Mutations in a nanobody against a nucleotidyltransferase domain

The target is the Polymerase beta nucleotidyltransferase domain-containing protein, and the binder is a nanobody. Numbering runs sequentially along each chain as shown.

Target sequence: MTKTKIQQIKRKVVPVLRKHGVKRASIFGSYVRGEEDQKSDIDLLVDLKDNMSLLDFIGLKQEVEEVLGKKVDLVEYQTVKPLLRKEILSDNVQIL

Starting nanobody: EVQLVESGGGLVQAGGSLRLSCVASGITDGLDNMAWYRQPPGNERDWVATIWWDEIVYADSVKGRFTVSRDNAKNTLYLQMNSLEPEDTATYYCWDASNGIWGQGTLVTVSS

Predicted complex (target, then binder):
Amino acid sequence: MTKTKIQQIKRKVVPVLRKHGVKRASIFGSYVRGEEDQKSDIDLLVDLKDNMSLLDFIGLKQEVEEVLGKKVDLVEYQTVKPLLRKEILSDNVQIL
Amino acid sequence: EVQLVESGGGLVQAGGSLRLSCVASGITDGLDNMAWYRQPPGNERDWVATIWWDEIVYADSVKGRFTVSRDNAKNTLYLQMNSLEPEDTATYYCWDASNGIWGQGTLVTVSS
Repeated sequence: MTKTKIQQIKRKVVPVLRKHGVKRASIFGSYVRGEEDQKSDIDLLVDLKDNMSLLDFIGLKQEVEEVLGKKVDLVEYQTVKPLLRKEILSDNVQIL
Repeated sequence: EVQLVESGGGLVQAGGSLRLSCVASGITDGLDNMAWYRQPPGNERDWVATIWWDEIVYADSVKGRFTVSRDNAKNTLYLQMNSLEPEDTATYYCWDASNGIWGQGTLVTVSS
């Protein structure tokens, strides 16, 4: 992983996140650790203070995948069990 | 430009306490996603704790002994380390995940 790759992802994704009302977001997982390959999903953490509908969440995921041209594992922070939160936050880069 | 400067490291006996500071310059938006890491001598850098907005998470090895806090008015991140053990000996670094910036580190040595 390089800072340049993360910045490229950020430039493409942040406008989409803002369009859907997302206020807080981070990249985590293999892309942060530099362990990604061509088939790796991009792990994206979003924090939604107000609940987003299921249809809105699916639409967000699809649009993010379209701008990135890759599969995205889209994770909502408040639905993650506390134990898993520390693992996610141990290797995160804030984008929004 | 954003810069991070850690301080407060030193030599301490096992069971003792230290408070580390990380002063951030050039940040205007507060300390929204910050972390502490440590690198024991001859080992890889290990995660210690993260502040993510209003939530703080700790590595299991330090939970209950270390406390992270911040003072946004002073742009300073703190790590209060209690009940120190020799295994806590490391260079401690602060990390600003929003800007991708590491500090230079401060050495903590815990003697038995």

Every structure and every binding outcome described here comes from computation; none has been measured.

The first mutant starts from the nanobody above, which is the initial running best, and carries V to L at position 57 and A to L at position 97. V57, in CDR2, packs against the target's K86 and L89. A97, in CDR3, only grazes the target's N92, V93 and Q94. If this pair is introduced into the binder, binding to the target is predicted to weaken, so the running best stays. The model gives no reliable placement for either new side chain. Both mutations add nonpolar bulk, and a likely reason is that one or both sites lack room for it, though the pair cannot say which.

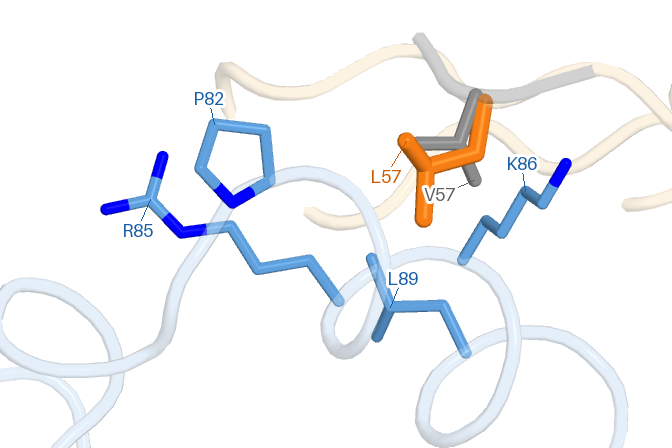
V57L, with the mutant laid onto the earlier design's pose, near the target's P82, R85, K86 and L89; the old side chain is gray, the new one orange and the target's residues blue. Here and below, any dashes link polar atoms that lie close in one sampled model; the text counts only contacts that most of the models share.

The next mutant brings W to K at position 52 and W to Y at position 53, neighbours in CDR2. In the running best, W52 hydrogen-bonds to the target's S26 and packs on its L45, D47, Y77 and L89, while W53 packs on the target's R24 and Q94. The predicted verdict on the pair is reduced binding, and it is not carried forward. No trustworthy new contacts can be read. K at 52 probably costs the most, since a charged, flexible chain replaces a broad aromatic one beside Y77 and L89, but the two mutations are not separated.

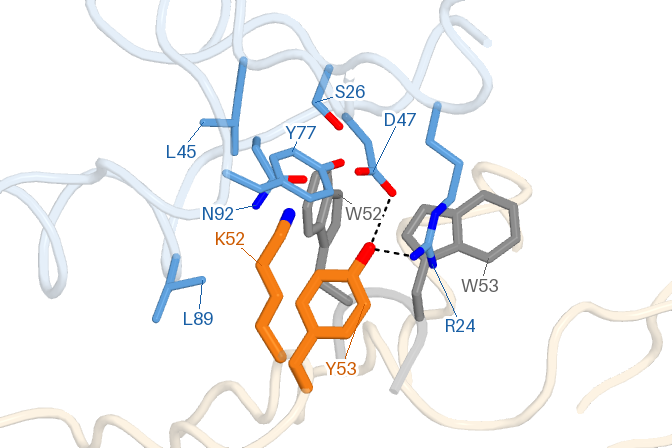
W52K and W53Y beside the target's R24, S26, L45, D47, Y77, L89 and N92.

W to Y at position 53 appears again, now with D to H at position 32. D32 sits in CDR1 and makes only slight contact with the target's Q94; W53 packs on R24 and Q94 as before. After these mutations, the binder likely binds more loosely, according to the prediction, and the running best is kept. The interface is not resolved well enough to show what either new residue does. Y is still aromatic, so the contacts do not explain the loss, and either mutation could be behind it.

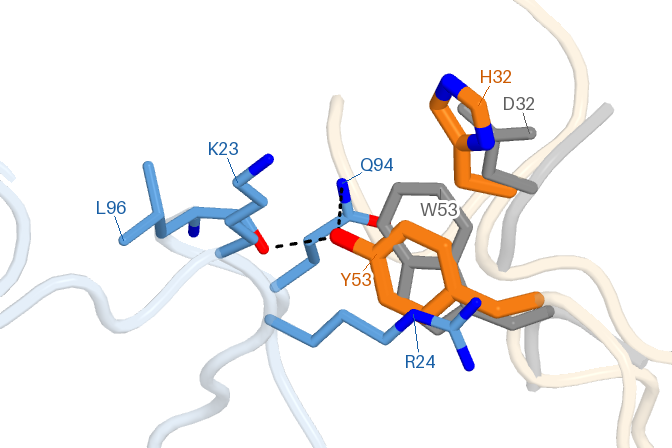
W53Y and D32H near the target's K23, R24, Q94 and L96.

Two CDR1 mutations follow: D to S at position 32 and N to R at position 33. D32 has little contact with the target, but N33 hydrogen-bonds to the target's N92 and packs on Q94. With both in place, the binder is predicted to underperform the running best, which stays unchanged. The mutant's contacts are too uncertain to list. R is much larger than N and positively charged, so it may not fit where a small polar side chain was bonding, although S32 could also contribute.

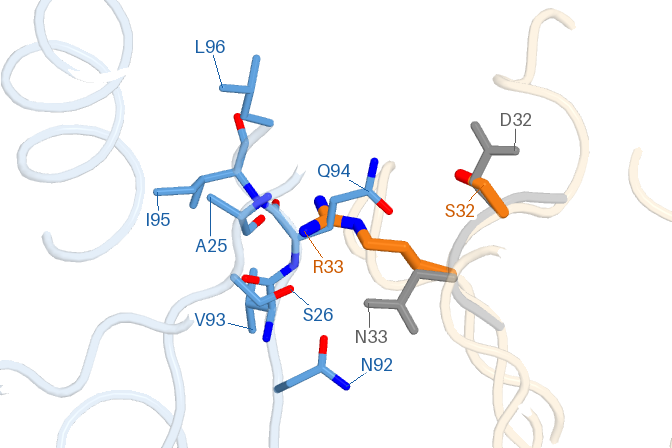
N33R and D32S, laid onto the earlier design's pose, near the target's A25, S26, N92, V93, Q94, I95 and L96.

The next mutant returns to two earlier positions, with V to Q at position 57 and A to T at position 97. V57 still packs on the target's K86 and L89, and A97 still lies lightly against N92, V93 and Q94. If the pair is introduced into the binder, predicted binding to the target weakens, and neither mutation is kept. The model again leaves the new contacts unsettled. At 57, Q puts a polar group against L89 where V offered a nonpolar one, which probably hurts; the share due to T97 is unknown.

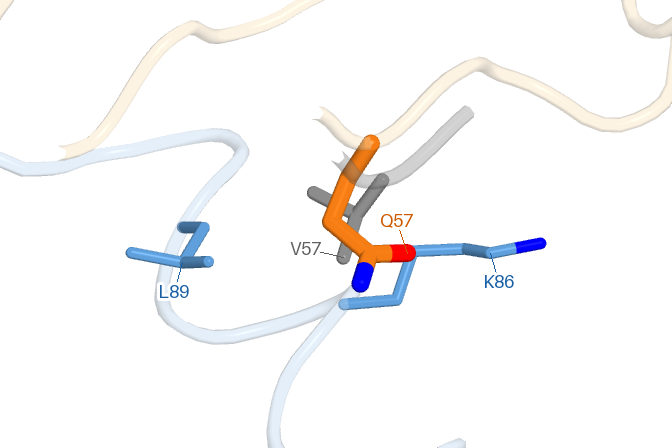
V57Q beside the target's K86 and L89.

Now W to F at position 52 in CDR2 is paired with G to I at position 100 in CDR3. W52 has its hydrogen bond to the target's S26 and its packing on L45, D47, Y77 and L89; G100 scarcely meets K3. The predicted verdict on the pair is improved binding, and this mutant becomes the running best. F52 gives up the bond to S26 but packs on L45, Y77, L89 and N92. I100 packs on K3 and V93, and its backbone hydrogen-bonds to K3. N33 gains a hydrogen bond to Q94, while E55 no longer packs on Y77 and S98 loses its bond to Q94. The new nonpolar contact from I100 plausibly helps, but the pair shares the credit.

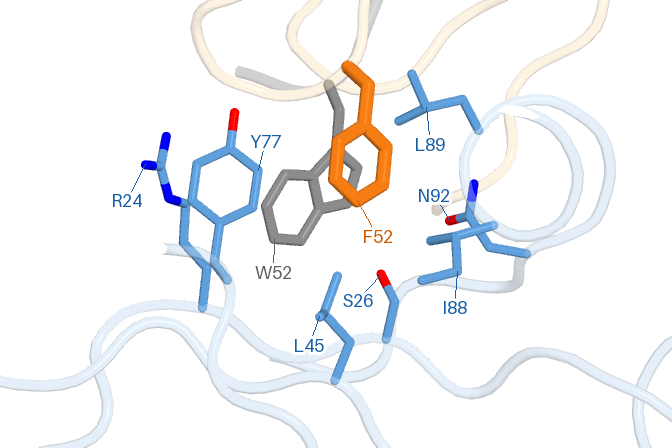
W52F near the target's R24, S26, L45, Y77, I88, L89 and N92.

On this new background come N to Y at position 33 in CDR1 and Y to M at position 58 in CDR2. N33 now hydrogen-bonds to both N92 and Q94 of the target, and Y58 has only marginal contact with K86. After these mutations, the binder likely binds far more loosely, the prediction says, and the running best holds. Nothing dependable can be said of the new contacts. Y is far bulkier than N, so the simplest inference is that it disturbs a site suited to a small polar residue, with M58 as a possible second cause.

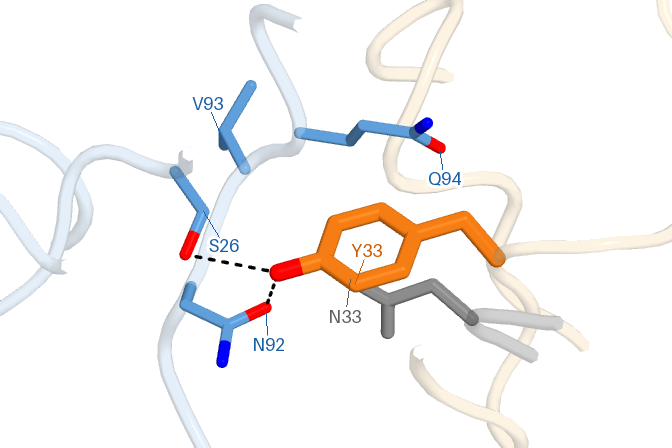
N33Y near the target's S26, N92, V93 and Q94.

N to Q at position 33 comes with A to H at position 97. N33 holds its hydrogen bonds to the target's N92 and Q94, and A97 in CDR3 now shares a backbone-to-backbone hydrogen bond with Q94. With these mutations, the binder is predicted to fall far short of the running best, and both are dropped. The model does not fix the new side chains with any confidence. Q keeps the amide of N but is longer, and H is much larger than A, so added size at either site may be the problem.

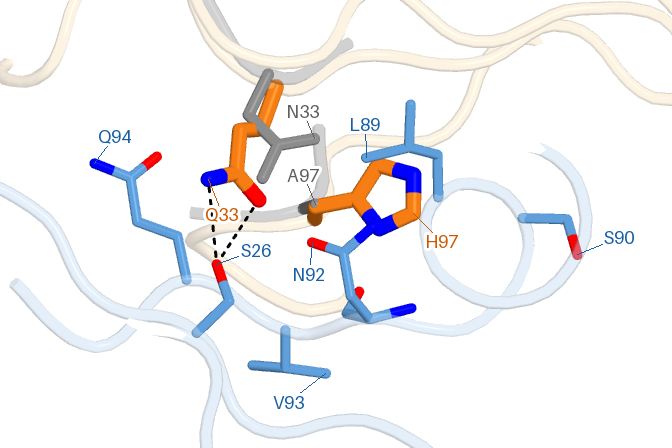
A97H and N33Q near the target's S26, L89, S90, N92, V93 and Q94.

The next mutant combines T to Y at position 50 in CDR2 with S to V at position 98 in CDR3. T50 hydrogen-bonds to the backbone of the target's L89 and packs on that residue; S98 just touches Q94. If the pair is introduced, predicted binding improves, and the mutant becomes the running best. Y50 keeps both L89 contacts and adds a hydrogen bond to N92, and V98 packs on Q94. E55 gains packing on K81 but loses its hydrogen bond to Y77, D60 loses its salt bridge with K86, and D54 comes near the like-charged D47. The added contacts at 50 and 98 may outweigh these losses, but which matters more is open.

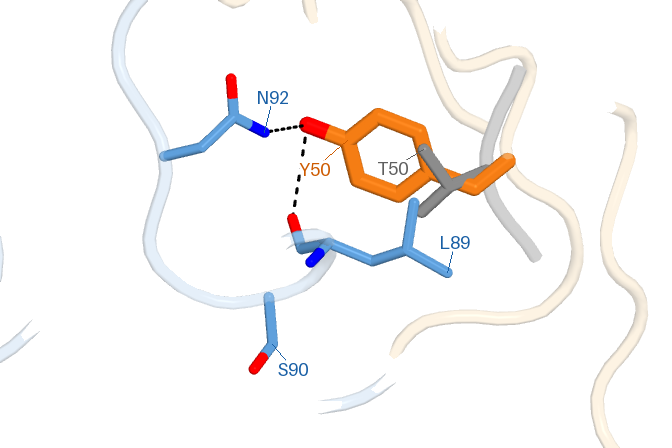
T50Y near the target's L89, S90 and N92.

W to Y at position 53 is tried once more, with A to S at position 97. W53 is now heavily engaged, packing on the target's R24, A25, L45, D47, Y77 and Q94 and hydrogen-bonding to Q94. A97 keeps its backbone bond to Q94. The predicted verdict is sharply reduced binding, and the running best stands. The new contacts cannot be read reliably. Y is smaller than W and may give up some of that packing, but this is tentative, and S97 is not ruled out.

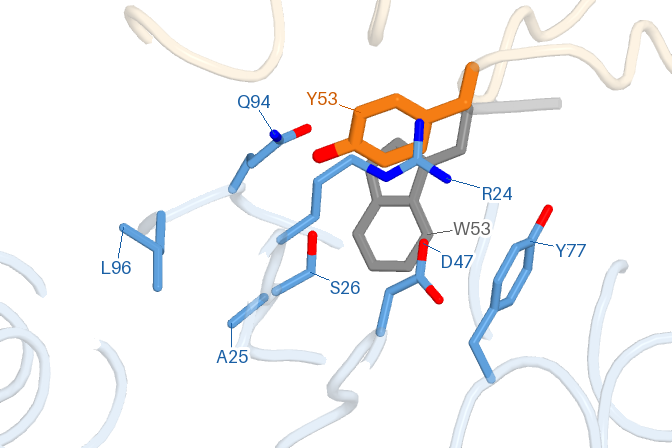
W53Y, laid onto the earlier design's pose, near the target's R24, A25, S26, D47, Y77, Q94 and L96.

D to Y at position 32 is joined by V to I at position 57. D32 lies at the edge of the target's R24, and V57 now packs on L89 alone. After these mutations, the binder is predicted to bind much more loosely, so neither is retained. The pose is too unsure to describe. The change at 32 removes a negative charge near a positive residue, which may contribute, while I57 adds only a little bulk.

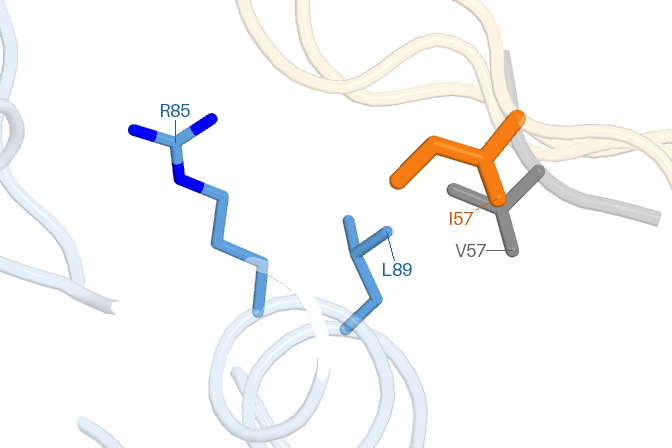
V57I beside the target's R85 and L89.

Position 32 changes again, D to L, alongside N to E at position 99 in CDR3. D32 still makes faint contact with the target's R24, and N99 has no steady contact. With both in place, the binder appears, in the prediction, to trail the running best by a wide margin, and it is set aside. No new contact is clear enough to report. L32 also lacks the negative charge near R24, a possible reason, but E99 may matter as well.

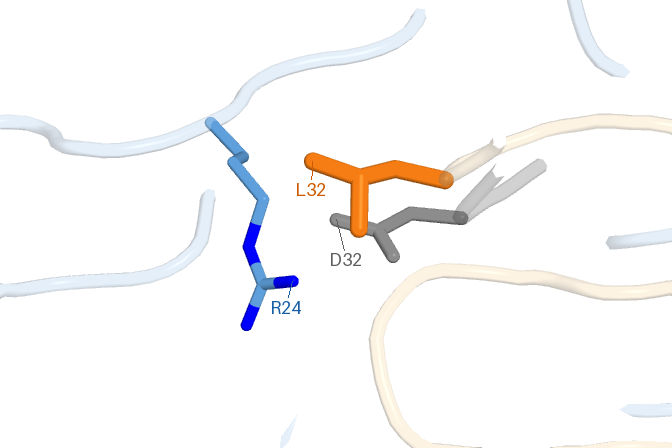
D32L beside the target's R24.

Two CDR2 positions now change together: Y to T at position 50, which restores the starting residue, and W to Y at position 53. Y50 packs on the target's L89, hydrogen-bonds to its backbone and bonds to N92; W53 has its broad packing and its bond to Q94. If the pair is introduced, binding is predicted to improve greatly, and the mutant becomes the running best. T50 keeps both L89 contacts, and Y53 keeps packing on R24 and Q94 and the bond to Q94. E55 regains its bond to Y77, V57 packs on K86 again, and the backbone of Y58 hydrogen-bonds to K86. F52 loses L45 and N92, and D54 loses its salt bridge with R24. Perhaps the two smaller side chains let the neighbouring contacts re-form; neither mutation is isolated.

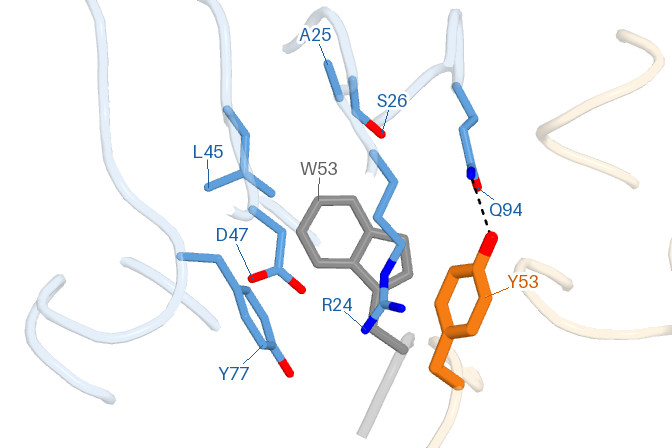
W53Y near the target's R24, A25, S26, L45, D47, Y77 and Q94.

F to M at position 52 and Y to K at position 53 come next. F52 packs on the target's Y77 and L89, while Y53 packs on R24 and Q94 and hydrogen-bonds to Q94. The predicted verdict on the pair is much reduced binding, and the running best is unchanged. The new side chains have no dependable placement. Both aromatic rings are gone, and K53 sets a positive charge near the positive R24, a likely source of repulsion.

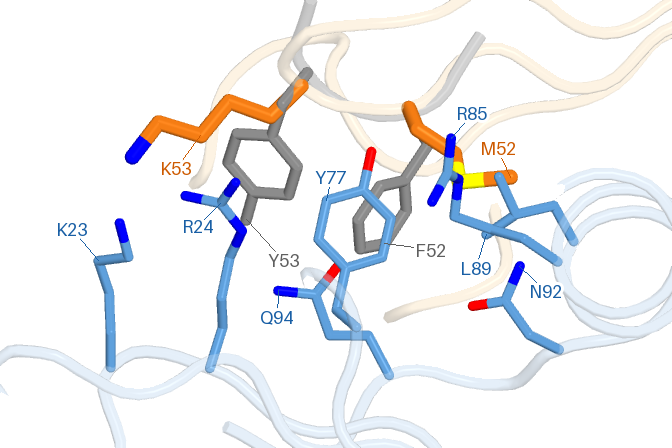
F52M and Y53K, laid onto the earlier design's pose, near the target's K23, R24, Y77, R85, L89, N92 and Q94.

The same two positions then both become L: F to L at 52 and Y to L at 53. The old contacts are those just described, with F52 on Y77 and L89 and Y53 on R24 and Q94. After these mutations, the binder likely binds far more loosely in the model's estimate, and neither is kept. The new contacts remain unresolved. L is nonpolar but not aromatic, and it cannot replace the side-chain hydrogen bond of Y53, which fits a loss.

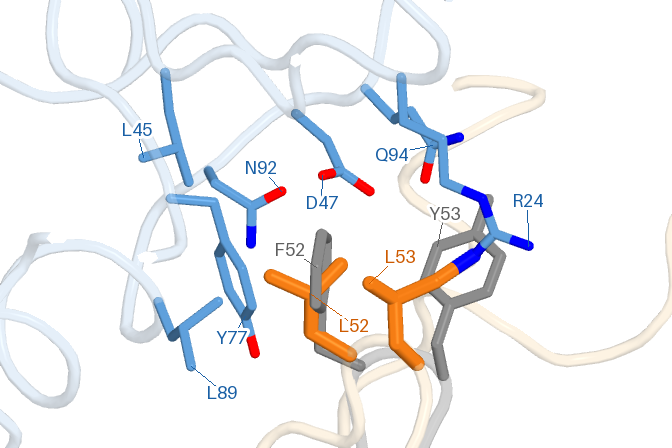
F52L and Y53L near the target's R24, L45, D47, Y77, L89, N92 and Q94.

Another mutant takes F to Y at position 52 and V to A at position 98. F52 packs on the target's Y77 and L89, and V98 packs on Q94. With these mutations, the binder is predicted to underperform the running best, which is retained. Here the contacts can be read: Y52 still packs on Y77 and L89, and A98 still packs on Q94, but Y53 no longer packs on Q94 and E55 no longer packs on R85. A98 offers less nonpolar surface than V98, and Y52 adds a polar group, so either could be costly.

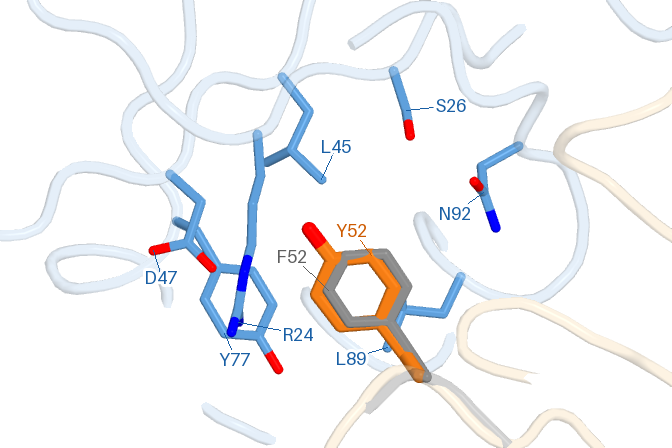
F52Y near the target's R24, S26, L45, D47, Y77, L89 and N92.

The best design overall is therefore the mutant that pairs T50 with Y53. It differs from the starting nanobody by W52F, W53Y, S98V and G100I, and its predicted binding is far stronger.

Final nanobody: EVQLVESGGGLVQAGGSLRLSCVASGITDGLDNMAWYRQPPGNERDWVATIFYDEIVYADSVKGRFTVSRDNAKNTLYLQMNSLEPEDTATYYCWDAVNIIWGQGTLVTVSS

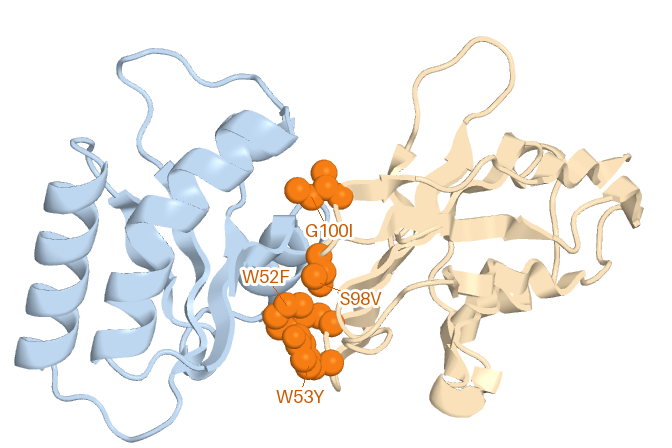
The whole final complex, with the target in pale blue, the binder in pale orange and the side chains that differ from the start as orange spheres.

What this target wants from a binder, as far as the predictions favor, is a well-fitted CDR2 supported by CDR1 and CDR3. At 52, F against the target's Y77 and L89 is favored; K, M, L and Y all sit in losing pairs. At 53, Y works beside T50, meeting R24 and Q94, yet it loses in three other pairings, so its value seems to depend on its surroundings; K and L also lose there. At 50, T suffices to hold L89, and Y appears in one improving pair before its reversal appears in another. Position 57 favors V, small and nonpolar, over L, I or Q. E55 and D60 supply negative charge to the target's R85 and K86 and are worth keeping, though neither is tested. In CDR1, N33 suits N92 and Q94, and R, Y and Q all lose; D32 is best left alone, since H, S, Y and L lose too. In CDR3, small A97 is favored over L, T, H and S, while nonpolar V98 and I100 accompany gains against Q94, and against K3 and V93. Avoid extra bulk at 33 and 97, positive charge beside R24, and loss of the aromatic residues at 52 and 53. Most of these lessons rest on paired mutations, so single mutations at 50, 53 and 98 would teach the most.